# An antibody Fv against a Flavobacterium helix-turn-helix protein

The binder covered a surface formed by helices near both ends of the target and by adjoining loops, where lysines and a glutamate lay among hydrophobic side chains. The target was a Cro/C1-type helix-turn-helix DNA-binding protein from Flavobacterium, possibly a single domain of it.

Target sequence: MLVNKYVCNFIAKKWIINRLDSNGKVVTMRQYAKDCNLATSTITKILTPDGYNIPLTTINNICQKEKTPLSQFFTAFEKEYGISIIDEFLKKKK

Starting Fv: VH: EVQLVQSGAEVKKPGESLRISCKGSGYPFLYYWISWVRQMPGKGLEWMGRIDPRLGIINYSPSFQGHVTLSADKSISTAYLQWSSLKASDTAIYYCARGNLREGSPLDSWGQGTLVTVSS VL: DIQMTQSPSSLSASVGDRVTITCRASQSDNLSPNWYQQKPGKAPKLLIYATNNLQSGVPSRFSGRLSGTDFTLTISSLQPEDFATYYCQQLYNGRSTFGQGTKVEIK

In silico complex, binder last:
């Protein structure tokens, strides 16, 4: 749940929000979904504040579009959210 | 055009409280981290912390945790840096900067800075 | 928690010189440093992001490189407008660290 929320938020911030194409125009959610071989509704779920239980295959499709190995994606994710995930997990255990 | 506009200079005495602001415009404010960076007179840049205004996540530098508070007001696209009790050593210029998660997570747009002077 | 040790603290050089500034990270994993330029009385500005990518509008005489834990910023032919202080920066585990800065003075 927390990991899903943060992974979705990381994808949204990194690759989707305010995304520009080579001409400087904003890439729509529908176009980004198409580029990733995903339904538009999948991109909509990623963009909600809570995210969703994003499948690894969906993460892989996005990573393939972005030419990013899965290992590199998760390394970058931990670079941004590693401490926040640990802090939130410990709070919930109390 | 991406802009971060900070509140004006402050002259304060030790022990007083203060909140300074950073208003973002020209981009989707809620979807970018806002970092705060201190620069003491004649010194280098010191990262103080950052806030995700959408999720409310705050990361503090260990040197500043417990000494400052970061917050944001989503409705007016504004981030805040706050002290409950200023010290003379808090005299510095304070910058806000937008954190971009694309490629290297750089601080790609900076406010003009807010001079805070704390003197007895 | 990553420390960034930047050297030299200052240097003087002539127009046309090749200038190299080094920043060393305390850890070798997940390094993707950024470089900033700050002129007196001005806010910092991003020069290079993710090791070697030039920010829009930055002249091609600026370049970056990573080798192990060493990040280098190179100015291939120093110009008068390059008088400034330069900072490296690295994000690690949700926290950012700047190097101490390098003041470049033009002779």
């Amino acid at each position: 749940m927390l990991v899903n929320k943060y992974v979705c938020n990381f994808i949204a911030k990194k690759w989707i929000i305010n995304r520009l194409d080579s001409n400087g125009k904003v890439v729509t959610m529908r176009q980004y979904a198409k580029d990733c071989n995903l339904a538009t509704s999948t991109i909509t779920k990623i963009l909600t504040p809570d995210g969703y239980n994003i499948p690894l295959t969906t993460i892989n499709n996005i990573c393939q579009k972005e030419k990013t190995p899965l290992s590199q994606f998760f390394t970058a994710f931990e670079k941004e959210y590693g401490i926040s995930i640990i802090d939130e997990f410990l709070k919930k255990k109390k | 055009e991406v802009q971060l506009v900070q509140s004006g200079a402050e002259v304060k005495k030790p022990g007083e409280s203060l909140r300074i602001s950073c208003k973002g415009s020209g981009y989707p404010f809620l979807y970018y981290w806002i970092s705060w960076v201190r620069q003491m007179p004649g010194k280098g840049l010191e990262w103080m912390g950052r806030i995700d205004p959408r999720l409310g996540i705050i990361n503090y530098s260990p040197s500043f945790q417990g000494h400052v508070t970061l917050s944001a007001d989503k409705s007016i696209s504004t981030a805040y840096l706050q002290w409950s009790s200023l010290k003379a050593s808090d005299t510095a210029i304070y910058y806000c900067a937008r954190g971009n998660l694309r490629e290297g997570s750089p601080l790609d747009s900076w406010g003009q800075g807010t001079l805070v002077t704390v003197s007895s | 928690d990553i420390q960034m040790t930047q050297s030299p603290s200052s240097l003087s050089a002539s127009v046309g010189d090749r200038v190299t500034i080094t920043c060393r990270a305390s850890q070798s994993d997940n390094l993707s440093p950024n470089w900033y330029q700050q002129k007196p009385g001005k806010a910092p500005k991003l020069l290079i992001y993710a090791t070697n990518n030039l920010q829009s509008g930055v002249p091609s005489r600026f370049s970056g490189r990573l080798s192990g834990t060493d990040f280098t910023l190179t100015i291939s032919s120093l110009q008068p407008e390059d008088f400034a202080t330069y900072y490296c920066q690295q994000l690690y585990n949700g926290r950012s660290t700047f190097g101490q800065g390098t003041k470049v003075e033009i002779k």

Every structure and every change in binding described here came from a computational model of the interface, not from measurement. Numbering runs sequentially along each chain, without an antibody scheme. Binder residues are labelled heavy or light, and each candidate was made from, and compared with, the best design so far.

## The heavy-chain loops around Lys13

The first candidate carried heavy Tyr31→Ala, removing a CDR-H1 ring that rested against target Ile17. It ranked higher and became the best design so far. The alanine only grazed target Lys13 and Ile17, but heavy Trp33 gained a hydrogen bond to target Glu80, and heavy Asp52 one to target Asn9. Losing the ring may have let these neighbors settle more favorably.

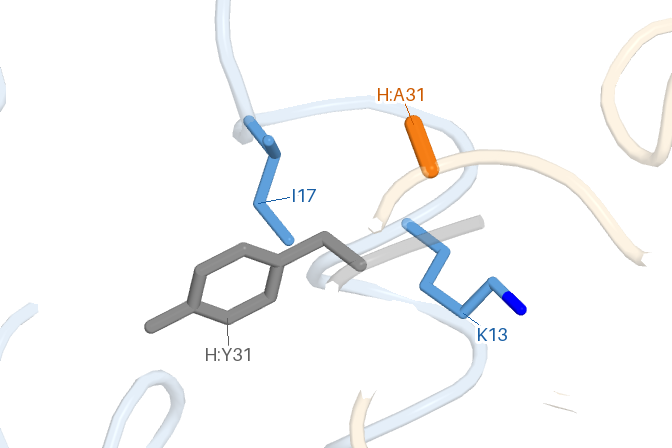
Heavy Tyr31→Ala beside target Lys13 and Ile17, with the old side chain gray, the new one orange and target residues blue. Dashes in these pictures mark polar contacts in a single prediction; some don't hold up in repeat predictions, and the text doesn't count them.

Heavy Asp52→Ser replaced a CDR-H2 carboxylate that hydrogen-bonded to target Asn9 and formed a salt bridge with Lys13. This was a far poorer predicted binder, and the model could not place it reliably on the target. Serine, short and neutral, probably could not stand in for that charge pairing.

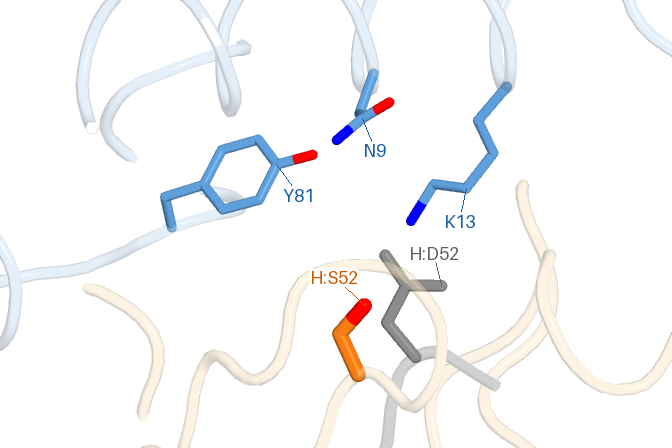
Heavy Asp52→Ser with target Asn9, Lys13 and Tyr81.

Heavy Tyr32→Arg changed a residue that, at this stage, just brushed target Lys13. The candidate ranked much lower. Arginine made the same faint contact, while heavy Leu101 lost target Phe10. A positive charge beside the lysine may have been unfavorable, or the ring may have supported the loops.

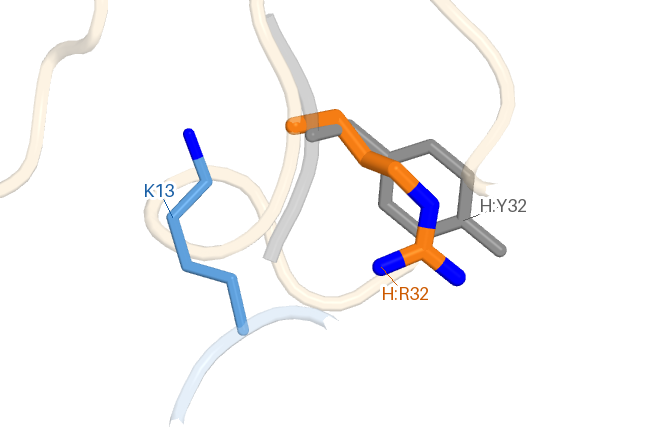
Heavy Tyr32→Arg near target Lys13.

Heavy Arg102→Ala was paired with light Leu31→Tyr. The CDR-H3 arginine sat near the like charge of target Arg19, and the CDR-L1 leucine had no lasting contact. Together they were predicted to weaken binding greatly. Neither new residue engaged the target, and heavy Glu103 gained a salt bridge to target Lys79, so the contacts did not explain the loss.

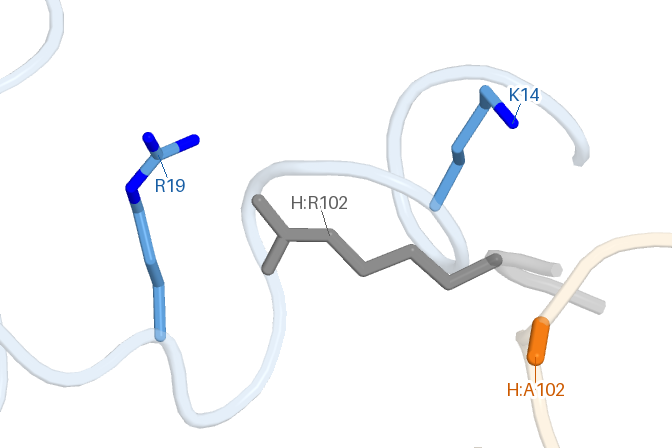
Heavy Arg102→Ala with target Lys14 and Arg19.

The next candidate combined heavy Arg54→Trp and Gly104→Tyr with light Leu91→Trp and Arg95→Trp. Heavy Arg54 had hydrogen-bonded to target Asn9 and the Leu47 backbone, and heavy Gly104 had skimmed Lys79 and Glu80. Light Leu91 had leaned on target Lys79, and light Arg95 on Ile83. The result was expected to be a much weaker binder. Heavy Trp54 spread from target Asn9 to Pro49 without the arginine's hydrogen bonds, and light Trp91 scarcely met Lys79. Lost polar bonds and added bulk were plausible causes, though no mutation could be singled out.

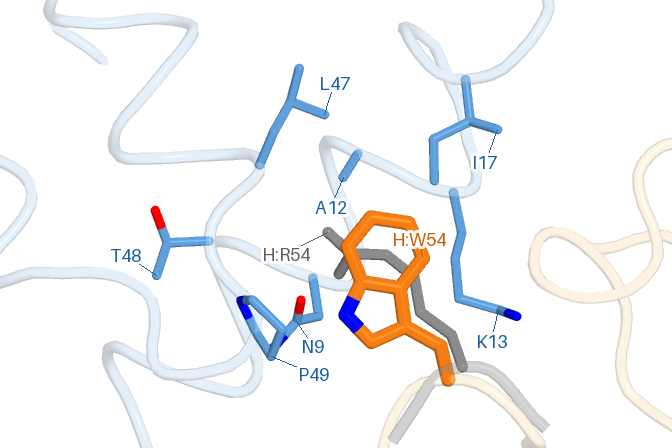
Heavy Arg54→Trp among target Asn9, Ala12, Lys13, Ile17, Leu47, Thr48 and Pro49.

## CDR-H3 and the light chain beside Lys79

Heavy Leu101→Val shortened a side chain nestled against target Phe10, Lys13 and Lys14, and came with light Leu31→Tyr, at a position still clear of the target. The pair was predicted to strengthen binding, and both were carried forward. Valine kept the leucine's partners, the tyrosine grazed target Lys79, and light Leu91 gained contact with Glu80. The compact valine may have fitted more snugly, but its contribution was not isolated.

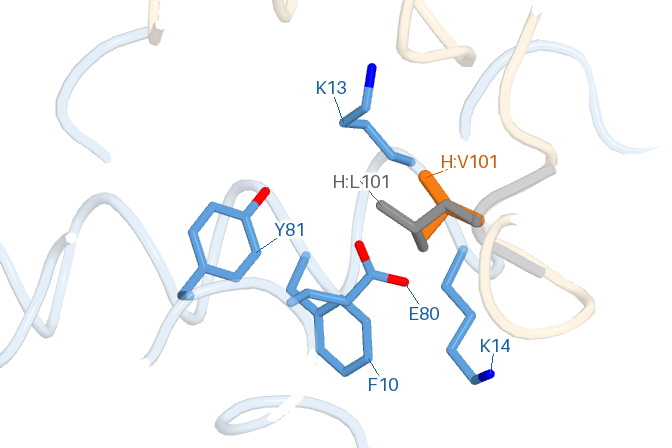
Heavy Leu101→Val with target Phe10, Lys13, Lys14, Glu80 and Tyr81.

Heavy Tyr32→Lys was tried with light Leu91→Val. The tyrosine's backbone now hydrogen-bonded to target Lys13, and the CDR-L3 leucine lay against Lys79 and Glu80. This candidate ranked far lower. The lysine only brushed target Lys13, and the valine hardly reached Lys79. Either another positive charge at heavy 32 or the shorter reach at light 91 could have been responsible.

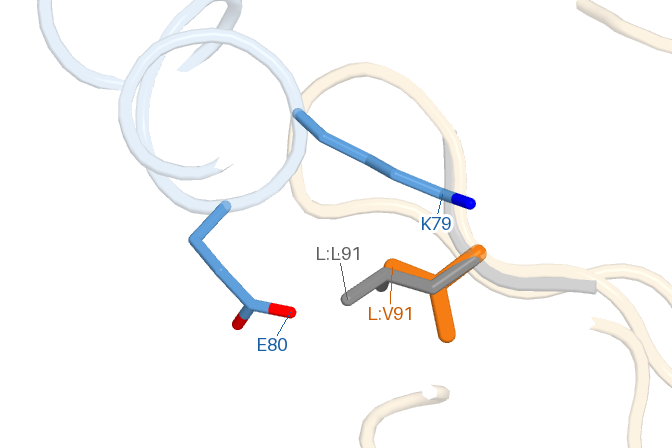
Light Leu91→Val beside target Lys79 and Glu80.

Heavy Leu55→Ala trimmed a side chain touching target Lys5, Asn9 and Pro49, while heavy Ser105→Arg replaced a hydrogen-bond partner of Glu80. The outcome was a poorer predicted binder. The arginine formed a salt bridge with target Glu80, but the alanine lost Pro49, and heavy Trp33 and Asp52 lost hydrogen bonds. The new charge pair apparently did not repay those losses.

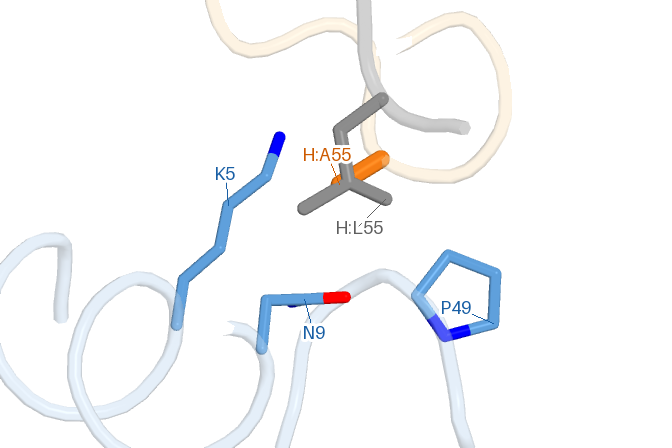
Heavy Leu55→Ala with target Lys5, Asn9 and Pro49.

Heavy Asp52→Ser returned alongside light Leu91→Tyr, altering the partner of target Asn9 and Lys13 and the leucine against Lys79 and Glu80. Binding was predicted to weaken sharply, and no dependable arrangement of the complex emerged. The serine had done this alone before, so little could be inferred about the tyrosine.

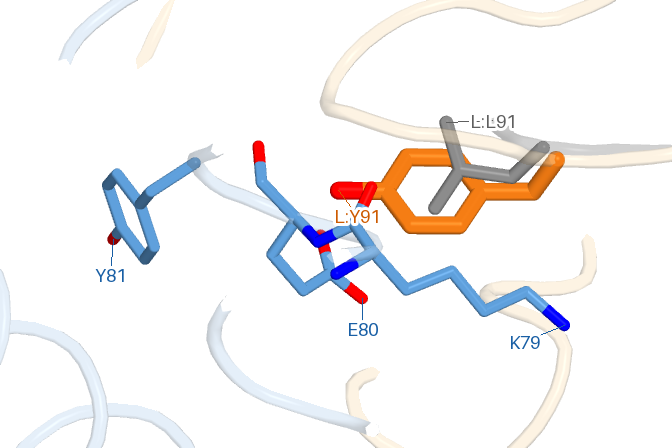
Light Leu91→Tyr near target Lys79, Glu80 and Tyr81, with the variant laid onto the earlier design's pose.

Heavy Arg102→Tyr replaced a residue that lay near target Arg19 and now hydrogen-bonded through its backbone to Lys14. The candidate ranked much lower. Tyrosine found no stable partner, and heavy Val101 came away from target Phe10 and Lys13. The ring may have shifted CDR-H3, outweighing any relief of charge repulsion.

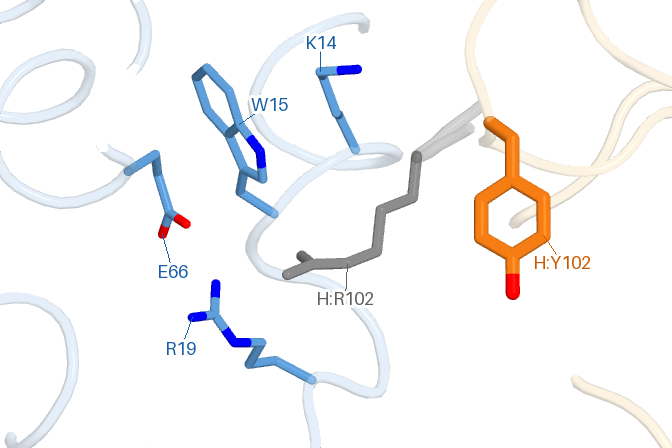
Heavy Arg102→Tyr with target Lys14, Trp15, Arg19 and Glu66.

## The rim of the interface

Heavy Pro28→Tyr and Arg102→Val were combined with light Ser32→Lys and Gly94→Tyr. The proline had touched target Asn18, and the arginine's backbone had bonded to Lys14. The serine had grazed target Lys79, and the glycine had bonded to it backbone to backbone. The candidate was expected to be a far weaker binder. The tyrosines added contacts, heavy Tyr28 with target Ile17 and light Tyr94 with Glu80 and Tyr81, but the valine and lysine held nothing. Heavy Asn59 also lost target Ser84, and light Leu91 lost Lys79, suggesting that new contacts came at the expense of established ones.

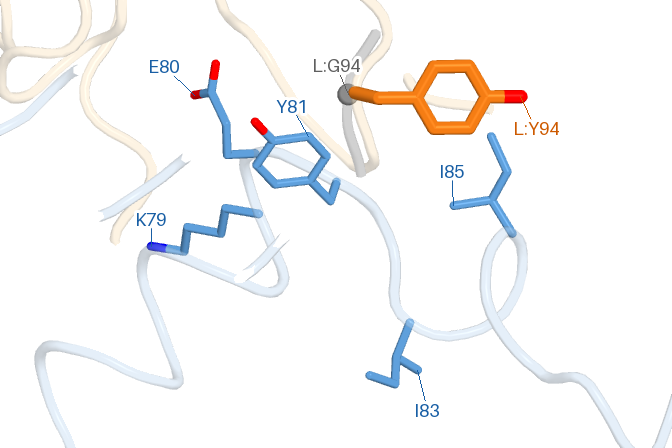
Light Gly94→Tyr with target Lys79, Glu80, Tyr81, Ile83 and Ile85.

Heavy Leu55→Gly removed the side chain lying against target Lys5, Asn9 and Pro49. On its own, it made a much poorer predicted binder. Only a backbone hydrogen bond to target Lys5 remained there, and heavy Asp52 lost its bond to Asn9, as it had in the alanine candidate. The leucine probably both covered this patch and steadied CDR-H2.

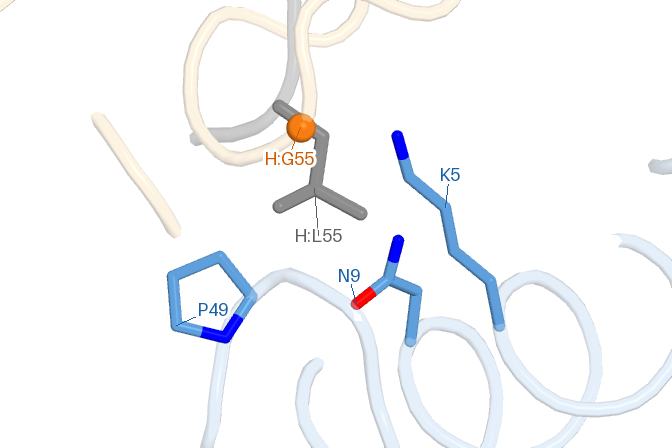
Heavy Leu55→Gly with target Lys5, Asn9 and Pro49.

Heavy Ala31→Trp, Gly56→Asp, Arg102→Ala and Glu103→Leu arrived together. The alanine had touched target Ile17, the arginine had bonded to Lys14 near Arg19, and the other two had no persistent contacts. This candidate ranked higher and became the best design so far. Heavy Trp31 covered target Ala12 and Ile17, heavy Ala102 rested on Lys14, and heavy Tyr32 regained its original hydrogen bond to Asn18. Heavy Asp56 and Leu103 stayed off the target. Hydrophobic coverage and reduced repulsion may have helped, but credit could not be divided, and earlier results cautioned against crediting either bulk at heavy 31 or alanine at heavy 102 alone.

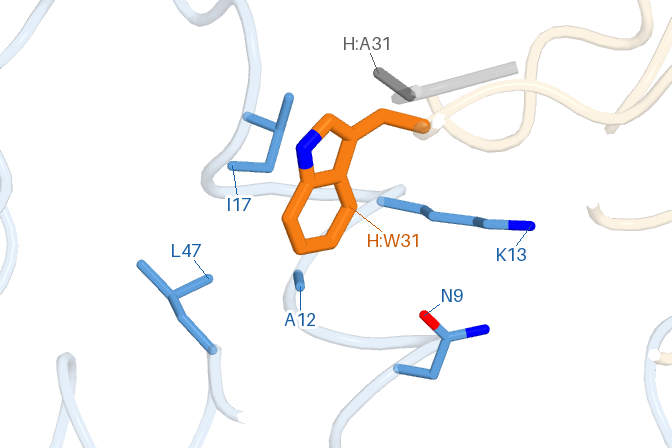
Heavy Ala31→Trp with target Asn9, Ala12, Lys13, Ile17 and Leu47.

Light Tyr31→Val replaced a ring that only skimmed target Lys79. Predicted binding was essentially unchanged, and the tyrosine stayed. Valine did not engage the target, suggesting that the ring contributed little here.

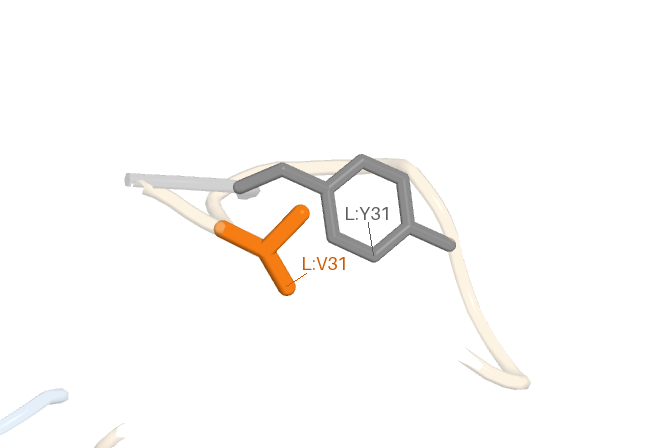
Light Tyr31→Val, with no target residue close enough to be drawn.

## The loops around Glu80 and Tyr81

Heavy Val101→Trp enlarged the residue seated among target Phe10, Lys13, Lys14 and Glu80. It was predicted to weaken binding severely. Tryptophan reached target Tyr81 but lost Lys14, while heavy Trp33 lost Tyr81 and heavy Ala102 lost Lys14. The site seemed too small for an indole, which displaced its neighbors' contacts.

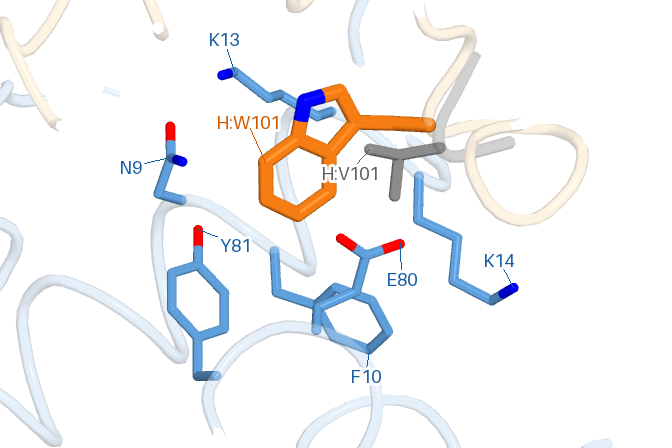
Heavy Val101→Trp among target Asn9, Phe10, Lys13, Lys14, Glu80 and Tyr81.

Heavy Ala102→Arg was joined by light Asn30→Ile, Asn93→Tyr and Gly94→Ala. The alanine had touched target Lys14, and light Asn30 had brushed Thr75 and Lys79. Light Asn93 and Gly94 had made backbone hydrogen bonds to target Lys79, the asparagine also to Ile83. The candidate ranked about level and was not kept. Arginine bonded to the backbone of target Lys14, Ile17 and Asn18, light Ile30 gained a backbone bond to Lys79, and the CDR-L3 bonds to Lys79 survived. Contacts with target Ile83 and Ser84 were lost, so gains and losses may have cancelled.

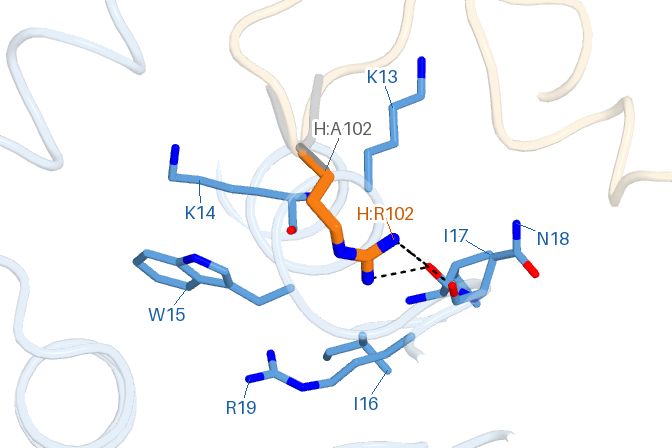
Heavy Ala102→Arg beside the target stretch from Lys13 to Arg19.

Light Tyr92→Thr changed another residue in glancing contact with target Lys79. The candidate was expected to bind about as well, and the tyrosine was retained. Threonine touched the lysine just as faintly, so this position appeared to depend little on its ring.

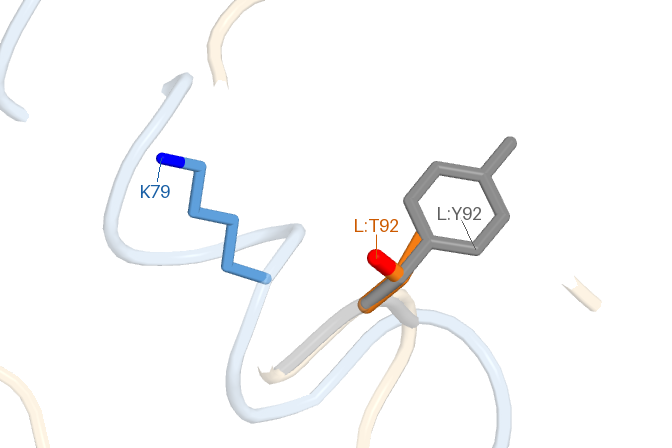
Light Tyr92→Thr near target Lys79.

Heavy Arg54→Asn and Asn59→Asp were combined with light Tyr31→Trp and Gly94→Lys. The arginine had hydrogen-bonded to target Asn9 and the backbone of Leu47 and Thr48, and the asparagine to Ser84. The tyrosine had grazed target Lys79, and the glycine had bonded to its backbone. This candidate ranked lower. Light Lys94 kept that backbone bond and took over target Ser84, which heavy Asp59 released, while light Trp31 remained peripheral. Heavy Asn54 scarcely reached target Asn9, and heavy Asp52 lost its bond there. A weakened CDR-H2 network was a plausible cause, though not an isolated one.

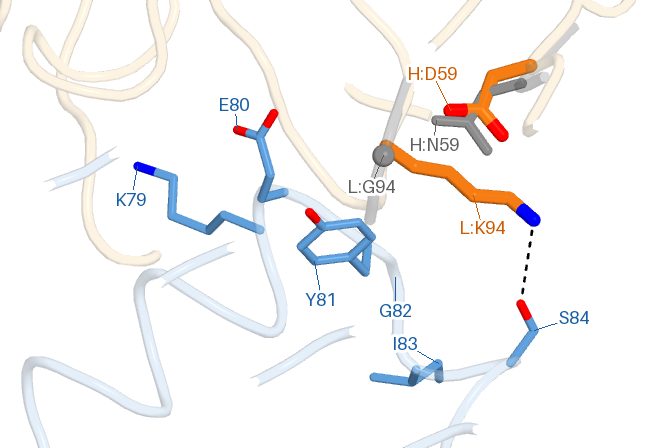
Light Gly94→Lys and heavy Asn59→Asp beside the target stretch from Lys79 to Ser84.

## What the target favored

The best design overall was the candidate that introduced heavy Trp31, Asp56, Ala102 and Leu103, on top of heavy Val101 and light Tyr31. It ranked far higher than the start, and its interface was predicted with confidence.

Final Fv: VH: EVQLVQSGAEVKKPGESLRISCKGSGYPFLWYWISWVRQMPGKGLEWMGRIDPRLDIINYSPSFQGHVTLSADKSISTAYLQWSSLKASDTAIYYCARGNVALGSPLDSWGQGTLVTVSS VL: DIQMTQSPSSLSASVGDRVTITCRASQSDNYSPNWYQQKPGKAPKLLIYATNNLQSGVPSRFSGRLSGTDFTLTISSLQPEDFATYYCQQLYNGRSTFGQGTKVEIK

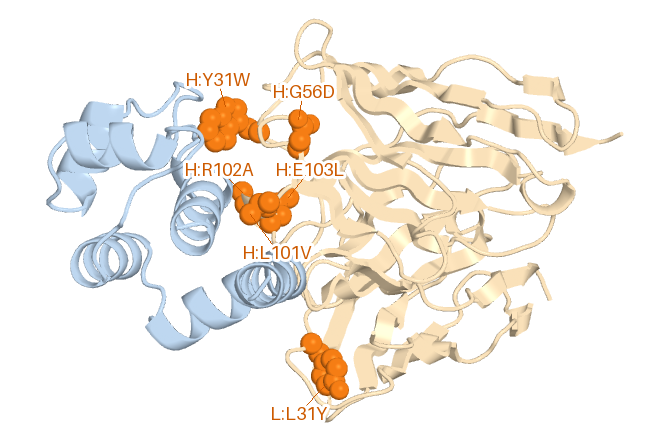
The whole final complex, with the target pale blue, the binder pale orange and side chains that differ from the start as orange spheres.

The predictions favored a carboxylate at heavy 52 for target Lys13 and Asn9, leucine at heavy 55 over Lys5 and Pro49, and a compact aliphatic residue at heavy 101 against Phe10. They also favored tyrosine at heavy 32 and, on evidence only from combined mutations, arginine at heavy 54 for the target's Leu47 loop, leucine at light 91 and tryptophan at heavy 31 over Ile17.

In the best design, heavy Trp33, Arg50 and Ser105 held target Glu80, heavy Asn59 bonded to Ser84, and the backbone of light 93 and 94 paired with Lys79. Light 31 and 92 tolerated smaller side chains.

The predictions argued against removing the charge at heavy 52, truncating heavy 55, putting a positive charge at heavy 32, or placing tryptophan at heavy 101 or tyrosine at heavy 102. They favored preserving the existing network over adding contacts that displaced it.